# Mutating a minibinder against a Chromobacterium DUF6979 family protein

Target, the DUF6979 family protein: MQQSRLEAIELYKTGTPLPEAWHLAAIKIFSQKQQASIEKGCPKSAFLGLASAGKIKGIPKGNYTKSEDNKNYALTALEIITNNPLLASDAKLLWKLVMNGVEKSHNQQMDVVITLWNAKKFSHQ

Starting binder, 76 residues: SREIERLKRELMRLAREIMREGRISPRARRQVERAGRELHRIQRELPQGDEDYEDDIFIVMMLILIADDLFEIYGQ

Backbone model:
């Protein structure tokens, strides 16, 4: 179980208002240096793309983002981790595998997939 | 967006109730599933991939994931 998720629940138990506790939980889940990146286009689009494909528990398949590239990167990463879960600890290597020789800068798309995987948020987990 | 605010309030109220009571009511999972279906219905009635609504949709999705965490922690 992710310790950062336990910390968010403990904040709720101390009476922290839900929107503030939610924000703090997101910080804890996605580390402080990833917080600004999660709110940017690429990592948000990766998350919405996974949700669009029906991969996330509790979220129906839909069309939640126009970004096909970040959606496809995230889906490819999920397939790779599903076949080799040890890769859920190395975002740089995972990105290189997803790119398969294409030169492109990583913008936290793999961190989203890895965080969700380790938190068991994918429907098939 | 009025409907999205309602979903936020409903999910926040559910999370507070679980935290206060330390247990999950029999209806709680159905309430979250209904919120997901309502989110999908609302999204279909908006322009697809409309960036103006992506942030609101993202917040509701995060609240659904928080509810899922609570189900695992307080699950019976």
């Amino acid at each position: 179980m992710q310790q950062s998720r336990l910390e968010a629940i403990e904040l709720y138990k101390t009476g922290t208002p839900l929107p503030e506790a939610w924000h703090l939980a997101a910080i804890k889940i996605f580390s402080q240096k990833q917080q600004a990146s999660i709110e940017k286009g690429c990592p948000k689009s990766a998350f919405l793309g996974l949700a669009s494909a029906g991969k996330i528990k509790g979220i129906p398949k839909g069309n939640y983002t126009k970004s096909e590239d970040n959606k496809n990167y995230a889906l490819t990463a999920l397939e790779i981790i599903t076949n080799n879960p040890l890769l859920a600890s190395d975002a740089k290597l995972l990105w290189k595998l997803v790119m398969n020789g294409v030169e492109k800068s990583h913008n936290q798309q793999m961190d989203v997939v890895i965080t969700l995987w380790n938190a068991k948020k994918f429907s098939h987990q | 967006s009025r409907e999205i605010e309602r979903l936020k309030r409903e999910l926040m109220r559910l999370a507070r109730e679980i935290m206060r009571e330390g247990r999950i009511s029999p209806r709680a999972r159905r309430q979250v599933e209904r919120a997901g279906r309502e989110l999908h219905r609302i999204q279909r009635e908006l322009p697809q991939g409309d960036e103006d609504y992506e942030d609101d949709i993202f917040i509701v999705m995060m609240l659904i994931l928080i509810a899922d965490d609570l189900f695992e922690i307080y699950g019976q």

The binder's third helix sets F58, M61, M62 and L65 around target F47, while its acidic side chains pair with target R5, K44 and K121. Helix 2 and the following loop meet the target's P60–Y64 loop, and helix 1 reaches target I9, Y12, L18 and P19. Residues are the binder's unless marked as the target's.

All structures and outcomes here are computed predictions, with nothing measured in an assay. Each candidate is built from and compared with the incumbent, the best design so far.

## 1. L65→F/E72→H

L65→F/E72→H ranks far below the starting design. In helix 3, L65 rests against target F47 and K121, and E72 pairs with target R5. The candidate cannot be placed reliably, so crowding by the ring and loss of the charge pair are only possible causes.

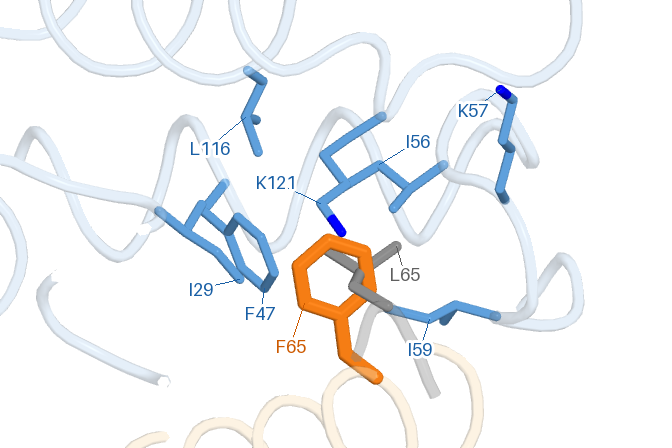
L65→F, with the old side chain gray, the new one orange, and target residues including F47, I59 and K121 blue. Dashes in these pictures mark polar contacts in a single prediction; the text goes by what most predictions agree on, which may be fewer bonds.

## 2. H40→E/D69→W/I73→A

H40→E/D69→W/I73→A comes out behind in the prediction. In helix 2, E40 still touches target P60 but lacks histidine's hydrogen bond to the target K61 backbone. In helix 3, W69 trades salt bridges with target R5 and K121 for packing against target A25 and K28, and the short A73 loses target L6 and I9. Any of these could contribute.

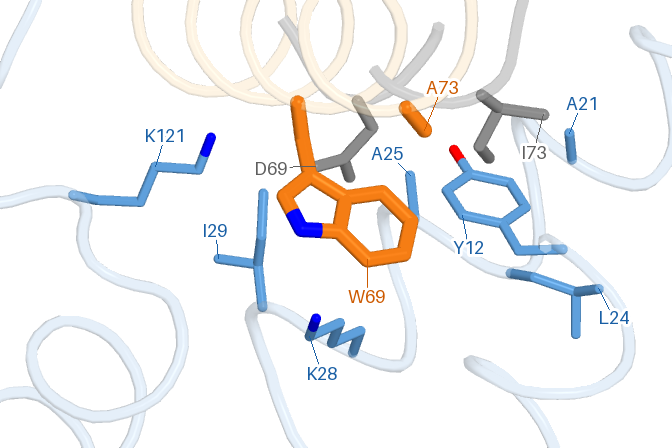
D69→W and I73→A near target A25, K28 and K121, with the old binder laid onto the new pose.

## 3. E54→H/L65→H/D68→N

E54→H/L65→H/D68→N is a large predicted loss. The incumbent's E54, early in helix 3, lies against target L48 and hydrogen-bonds to target T65, while D68 pairs with target K121. The candidate removes those acids and makes position 65 more polar, but its pose is too uncertain to interpret.

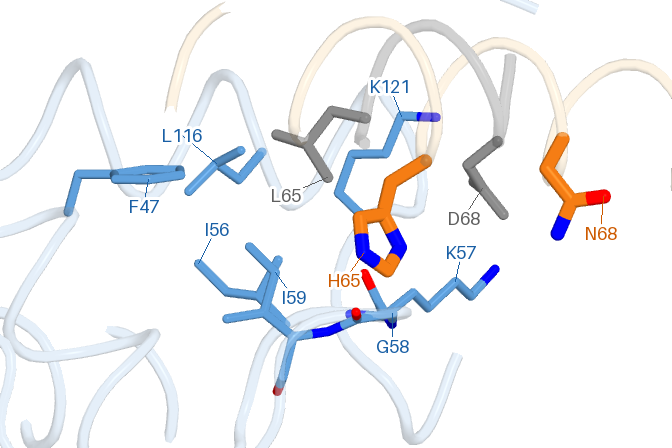
L65→H and D68→N overlaid on the earlier pose, near target F47, G58 and K121.

## 4. M61→L/M62→S

M61→L/M62→S scores below the incumbent. In the middle of helix 3, L61 retains target F47, I59 and Y64 but loses target L48 and A51. S62 only grazes target F47, and the binder shifts. The long, flexible methionines probably fill this hydrophobic patch better.

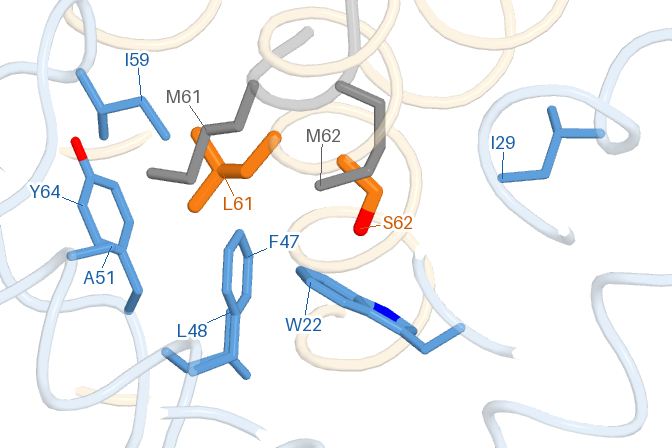
M61→L and M62→S with target F47, L48, A51, I59 and Y64.

## 5. G49→D/D69→W

G49→D/D69→W is predicted to destabilize the complex. Loop position 49 hardly meets the target in either form. W69 lies against target A8 and K121, giving up aspartate's salt bridges. E72 picks up a bridge to target K121, apparently without making up the difference.

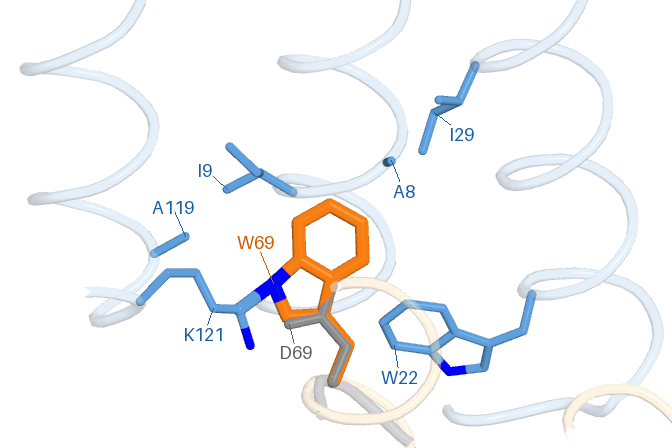
D69→W near target A8 and K121, with the old binder laid onto the new pose.

## 6. Q48→Y/G49→Y/Y74→Q

Q48→Y/G49→Y/Y74→Q ranks much lower. It removes the loop glutamine that hydrogen-bonds to target N63 and the helix 3 tyrosine that touches target I9. Adjacent aromatic rings may strain the loop, though no dependable pose is available to check this.

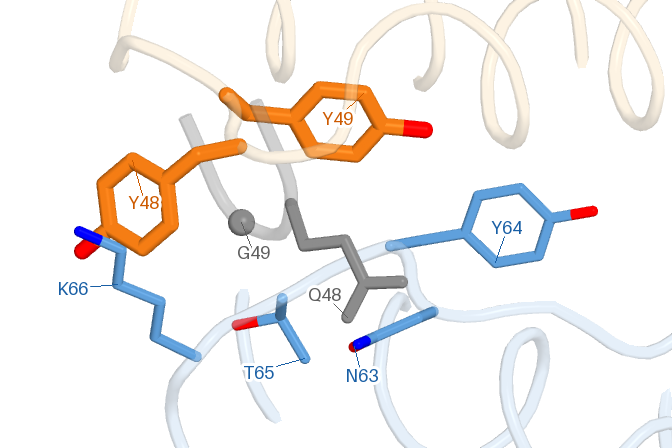
Q48→Y and G49→Y overlaid on the earlier pose, beside target N63 through K66.

## 7. E54→N/D69→Q

E54→N/D69→Q falls far behind in the prediction, and its placement is uncertain. Neutral amides can still hydrogen-bond, but Q69 cannot reproduce the charge pairing with target R5 and K121, which may be part of the cost.

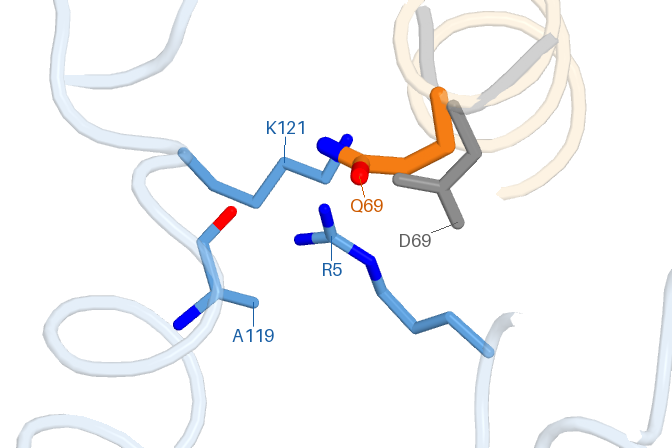
D69→Q overlaid on the earlier pose, near target R5, A119 and K121.

## 8. E54→L/I66→M

E54→L/I66→M ranks about level with the incumbent and is not kept. L54 gives up target L48 and T65 and merely brushes target Y64. In helix 3, M66 keeps target W22 but loses target Y12. The E54 hydrogen bond therefore seems dispensable here.

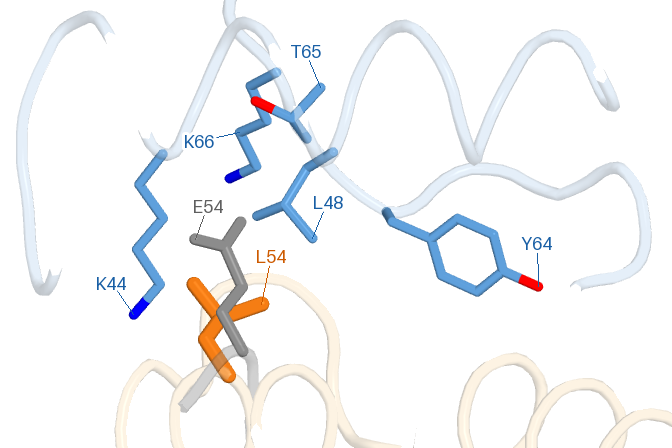
E54→L with target L48, Y64 and T65.

## 9. E54→Y/L65→R/I73→T

E54→Y/L65→R/I73→T scores far below the incumbent. No trustworthy pose emerges. Arginine would bring a charge beside target F47, and threonine would offer less nonpolar surface to target L6 and I9. Both are plausible penalties, as is the bulk of Y54.

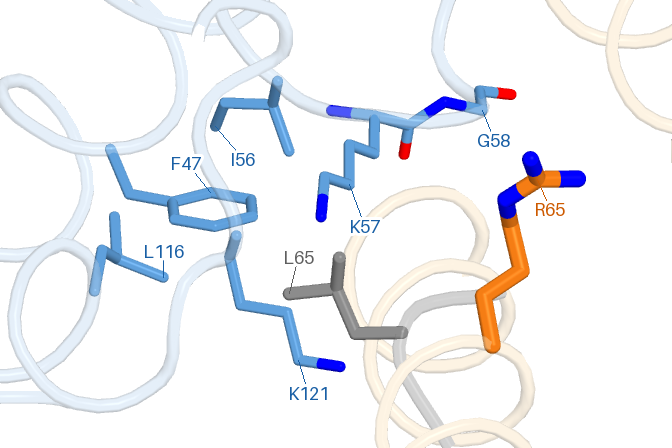
L65→R overlaid on the earlier pose, near target F47, I56 and K121.

## 10. Q48→E/L65→M

Q48→E/L65→M brings a large predicted loss. M65 keeps target F47 and reaches target M1, I56, I59 and L116, but E48 loses the hydrogen bond to target N63. I64 also leaves target G58, and Y74 leaves target I9. Broader packing at one position may come at the expense of fit elsewhere.

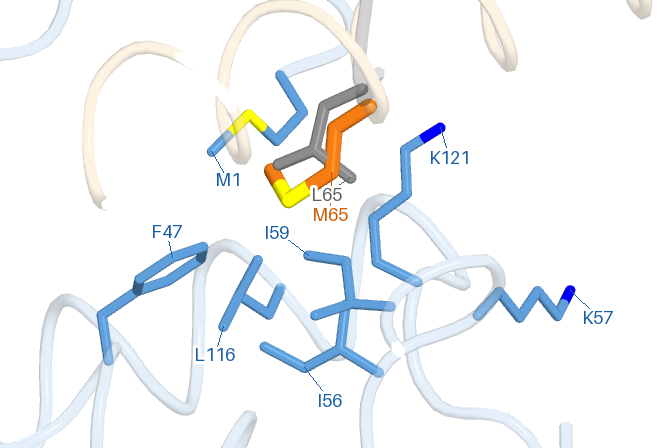
L65→M among target M1, F47, I56, I59 and L116.

## 11. M62→I/L70→E

M62→I/L70→E is predicted to destabilize the complex greatly. In the incumbent, M62 touches target F47, and L70, further along helix 3, touches target I9. A β-branched residue and an acid may suit these nonpolar contacts poorly, but the new pose is unreliable.

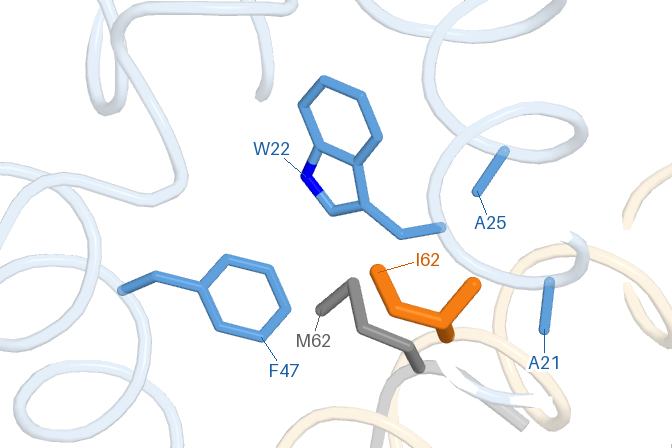
M62→I near target W22, A25 and F47.

## 12. G22→A/E54→Q

G22→A/E54→Q ranks higher and becomes the incumbent. Loop position 22 has no lasting target contact before or after. Q54 stays against target L48 and hydrogen-bonds to the target Y64 backbone in place of target T65. The amide's ability to donate a hydrogen bond may help, though an indirect effect of A22 is also possible.

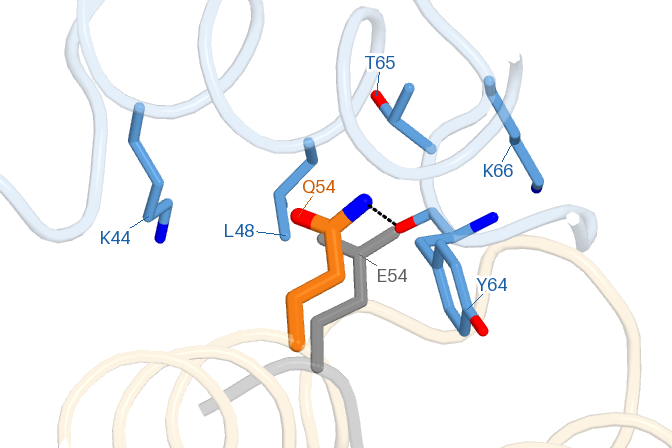
E54→Q with target L48, Y64 and T65.

## 13. D55→G/M61→K

D55→G/M61→K ranks far below the new incumbent, with no reliable placement. Glycine removes the salt bridge to target K44 and may loosen helix 3. Lysine would put a charge among target F47, L48, A51, I59 and Y64, where burying it is probably costly.

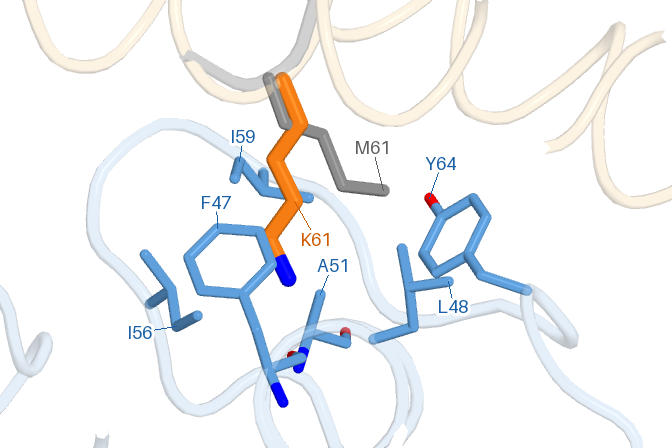
M61→K overlaid on the earlier pose, among target F47, L48, I59 and Y64.

## 14. M19→L/Q54→T/D69→N

The prediction puts M19→L/Q54→T/D69→N far behind. The candidate alters helix 1 packing against target Y12 and L18, shortens the side chain that reaches the target Y64 backbone, and neutralizes the partner of target R5 and K121. Its uncertain pose does not reveal which matters most.

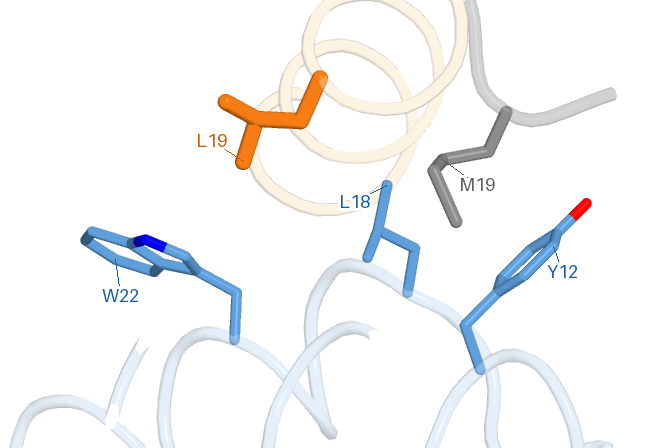
M19→L overlaid on the earlier pose, near target Y12, L18 and W22.

## 15. A15→P/D68→E/I73→Y

A15→P/D68→E/I73→Y scores far below the incumbent. E68 lies against target G58 instead of pairing with target K121, Y73 loses target I9, and D69 parts from target R5. Position 15 makes no steady contact either way, but proline may distort helix 1.

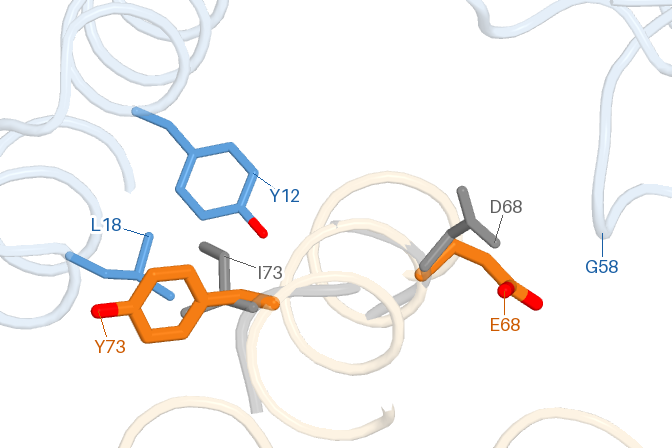
I73→Y and D68→E near target Y12, L18 and G58, with the old binder laid onto the new pose.

## 16. G36→L/H40→Y/Q54→E

G36→L/H40→Y/Q54→E is a predicted gain and is carried forward. The binder shifts: Y40 hydrogen-bonds to the backbone of target G58, where histidine used target K61, and Q43 now hydrogen-bonds to target Y64. The restored E54 lies against target L48 and T65. L36 has no persistent target contact, but replacing glycine may steady helix 2.

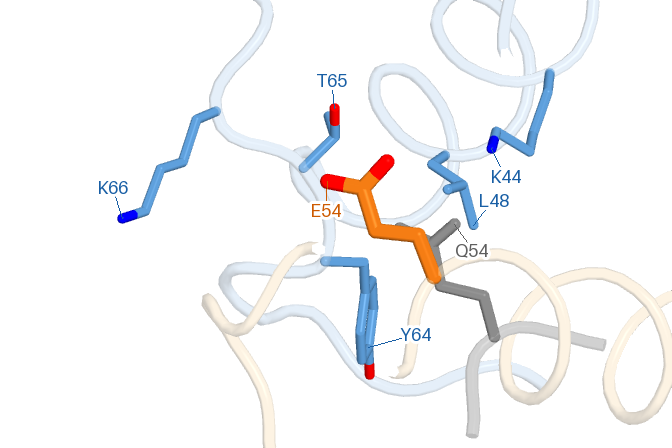
Q54→E with target L48, Y64, T65 and K66.

## 17. A22→G/Q43→L

A22→G/Q43→L comes out ahead in the prediction and takes over as incumbent. Position 22 returns to glycine, still without steady contact. In helix 2, L43 keeps target P60 and replaces the hydrogen bond to target Y64 with packing, plausibly a good match for these rings. As the pose shifts, Y53 meets target Y64 and I57 meets target L48.

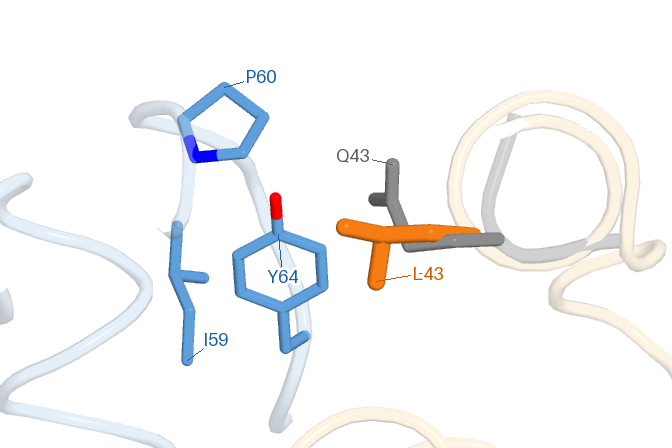
Q43→L with target I59, P60 and Y64.

## 18. M61→F/D69→F

M61→F/D69→F ranks much lower. F61 touches the same target residues as methionine, while F69 exchanges the salt bridge to target K121 for packing against target E20, H23, L24 and I27. L43 and Y53 lose target Y64, and I57 loses target L48. The missing charge, the extra bulk or both could be responsible.

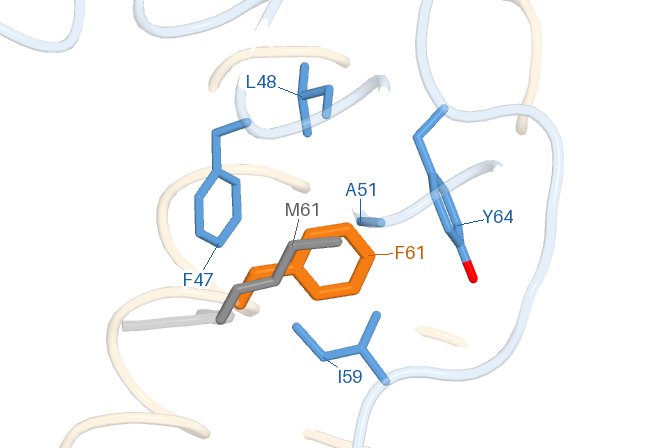
M61→F among target F47, L48, A51, I59 and Y64.

## 19. M62→S/I64→S

M62→S/I64→S gives a large predicted loss. The incumbent's M62 nestles against target W22, F30 and F47, whereas S62 only skims target S31. S64 loses a faint contact with target G58, and in the shifted pose L65 leaves target I59. Serine seems too small and polar for the aromatic cluster, consistent with candidate 4.

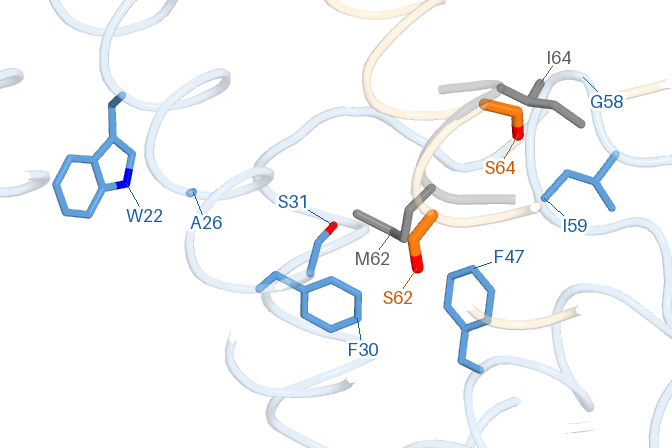
M62→S and I64→S near target W22, F30, S31, F47 and G58.

## The overall best

Candidate 17 is the best design: SREIERLKRELMRLAREIMREGRISPRARRQVERALRELYRILRELPQGDEDYEDDIFIVMMLILIADDLFEIYGQ

It ranks far higher than the start, with a confidently predicted interface. The mutations at 22 and 54 have reverted, leaving G36→L/H40→Y/Q43→L, all in helix 2.

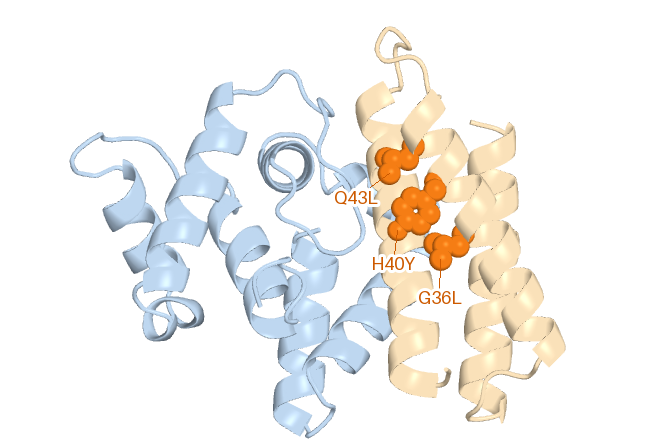
The final complex, with the target pale blue, the binder pale orange and side chains that differ from the start as orange spheres.

## What the target wants

The predictions favor a hydrophobic helix 3 face around target F47: F58, methionines at 61 and 62, and leucine at 65. Acids flank it, with D55 pairing with target K44 and D69 with target K121. At the target's G58–Y64 loop, they favor tyrosine at 40 and leucine at 43, accompanied by the helix-friendly L36. In the final pose, nonpolar M12, M19, I66, L70 and I73 cover the target's E20–F30 helix. Position 54 is more permissive, accepting glutamate, glutamine or leucine in the combinations tried.

The predictions disfavor small or charged residues in the hydrophobic core, aromatic replacements at 61 or 65, and loss of the acid at 69. Every candidate combines mutations, so these preferences for individual positions remain inferences.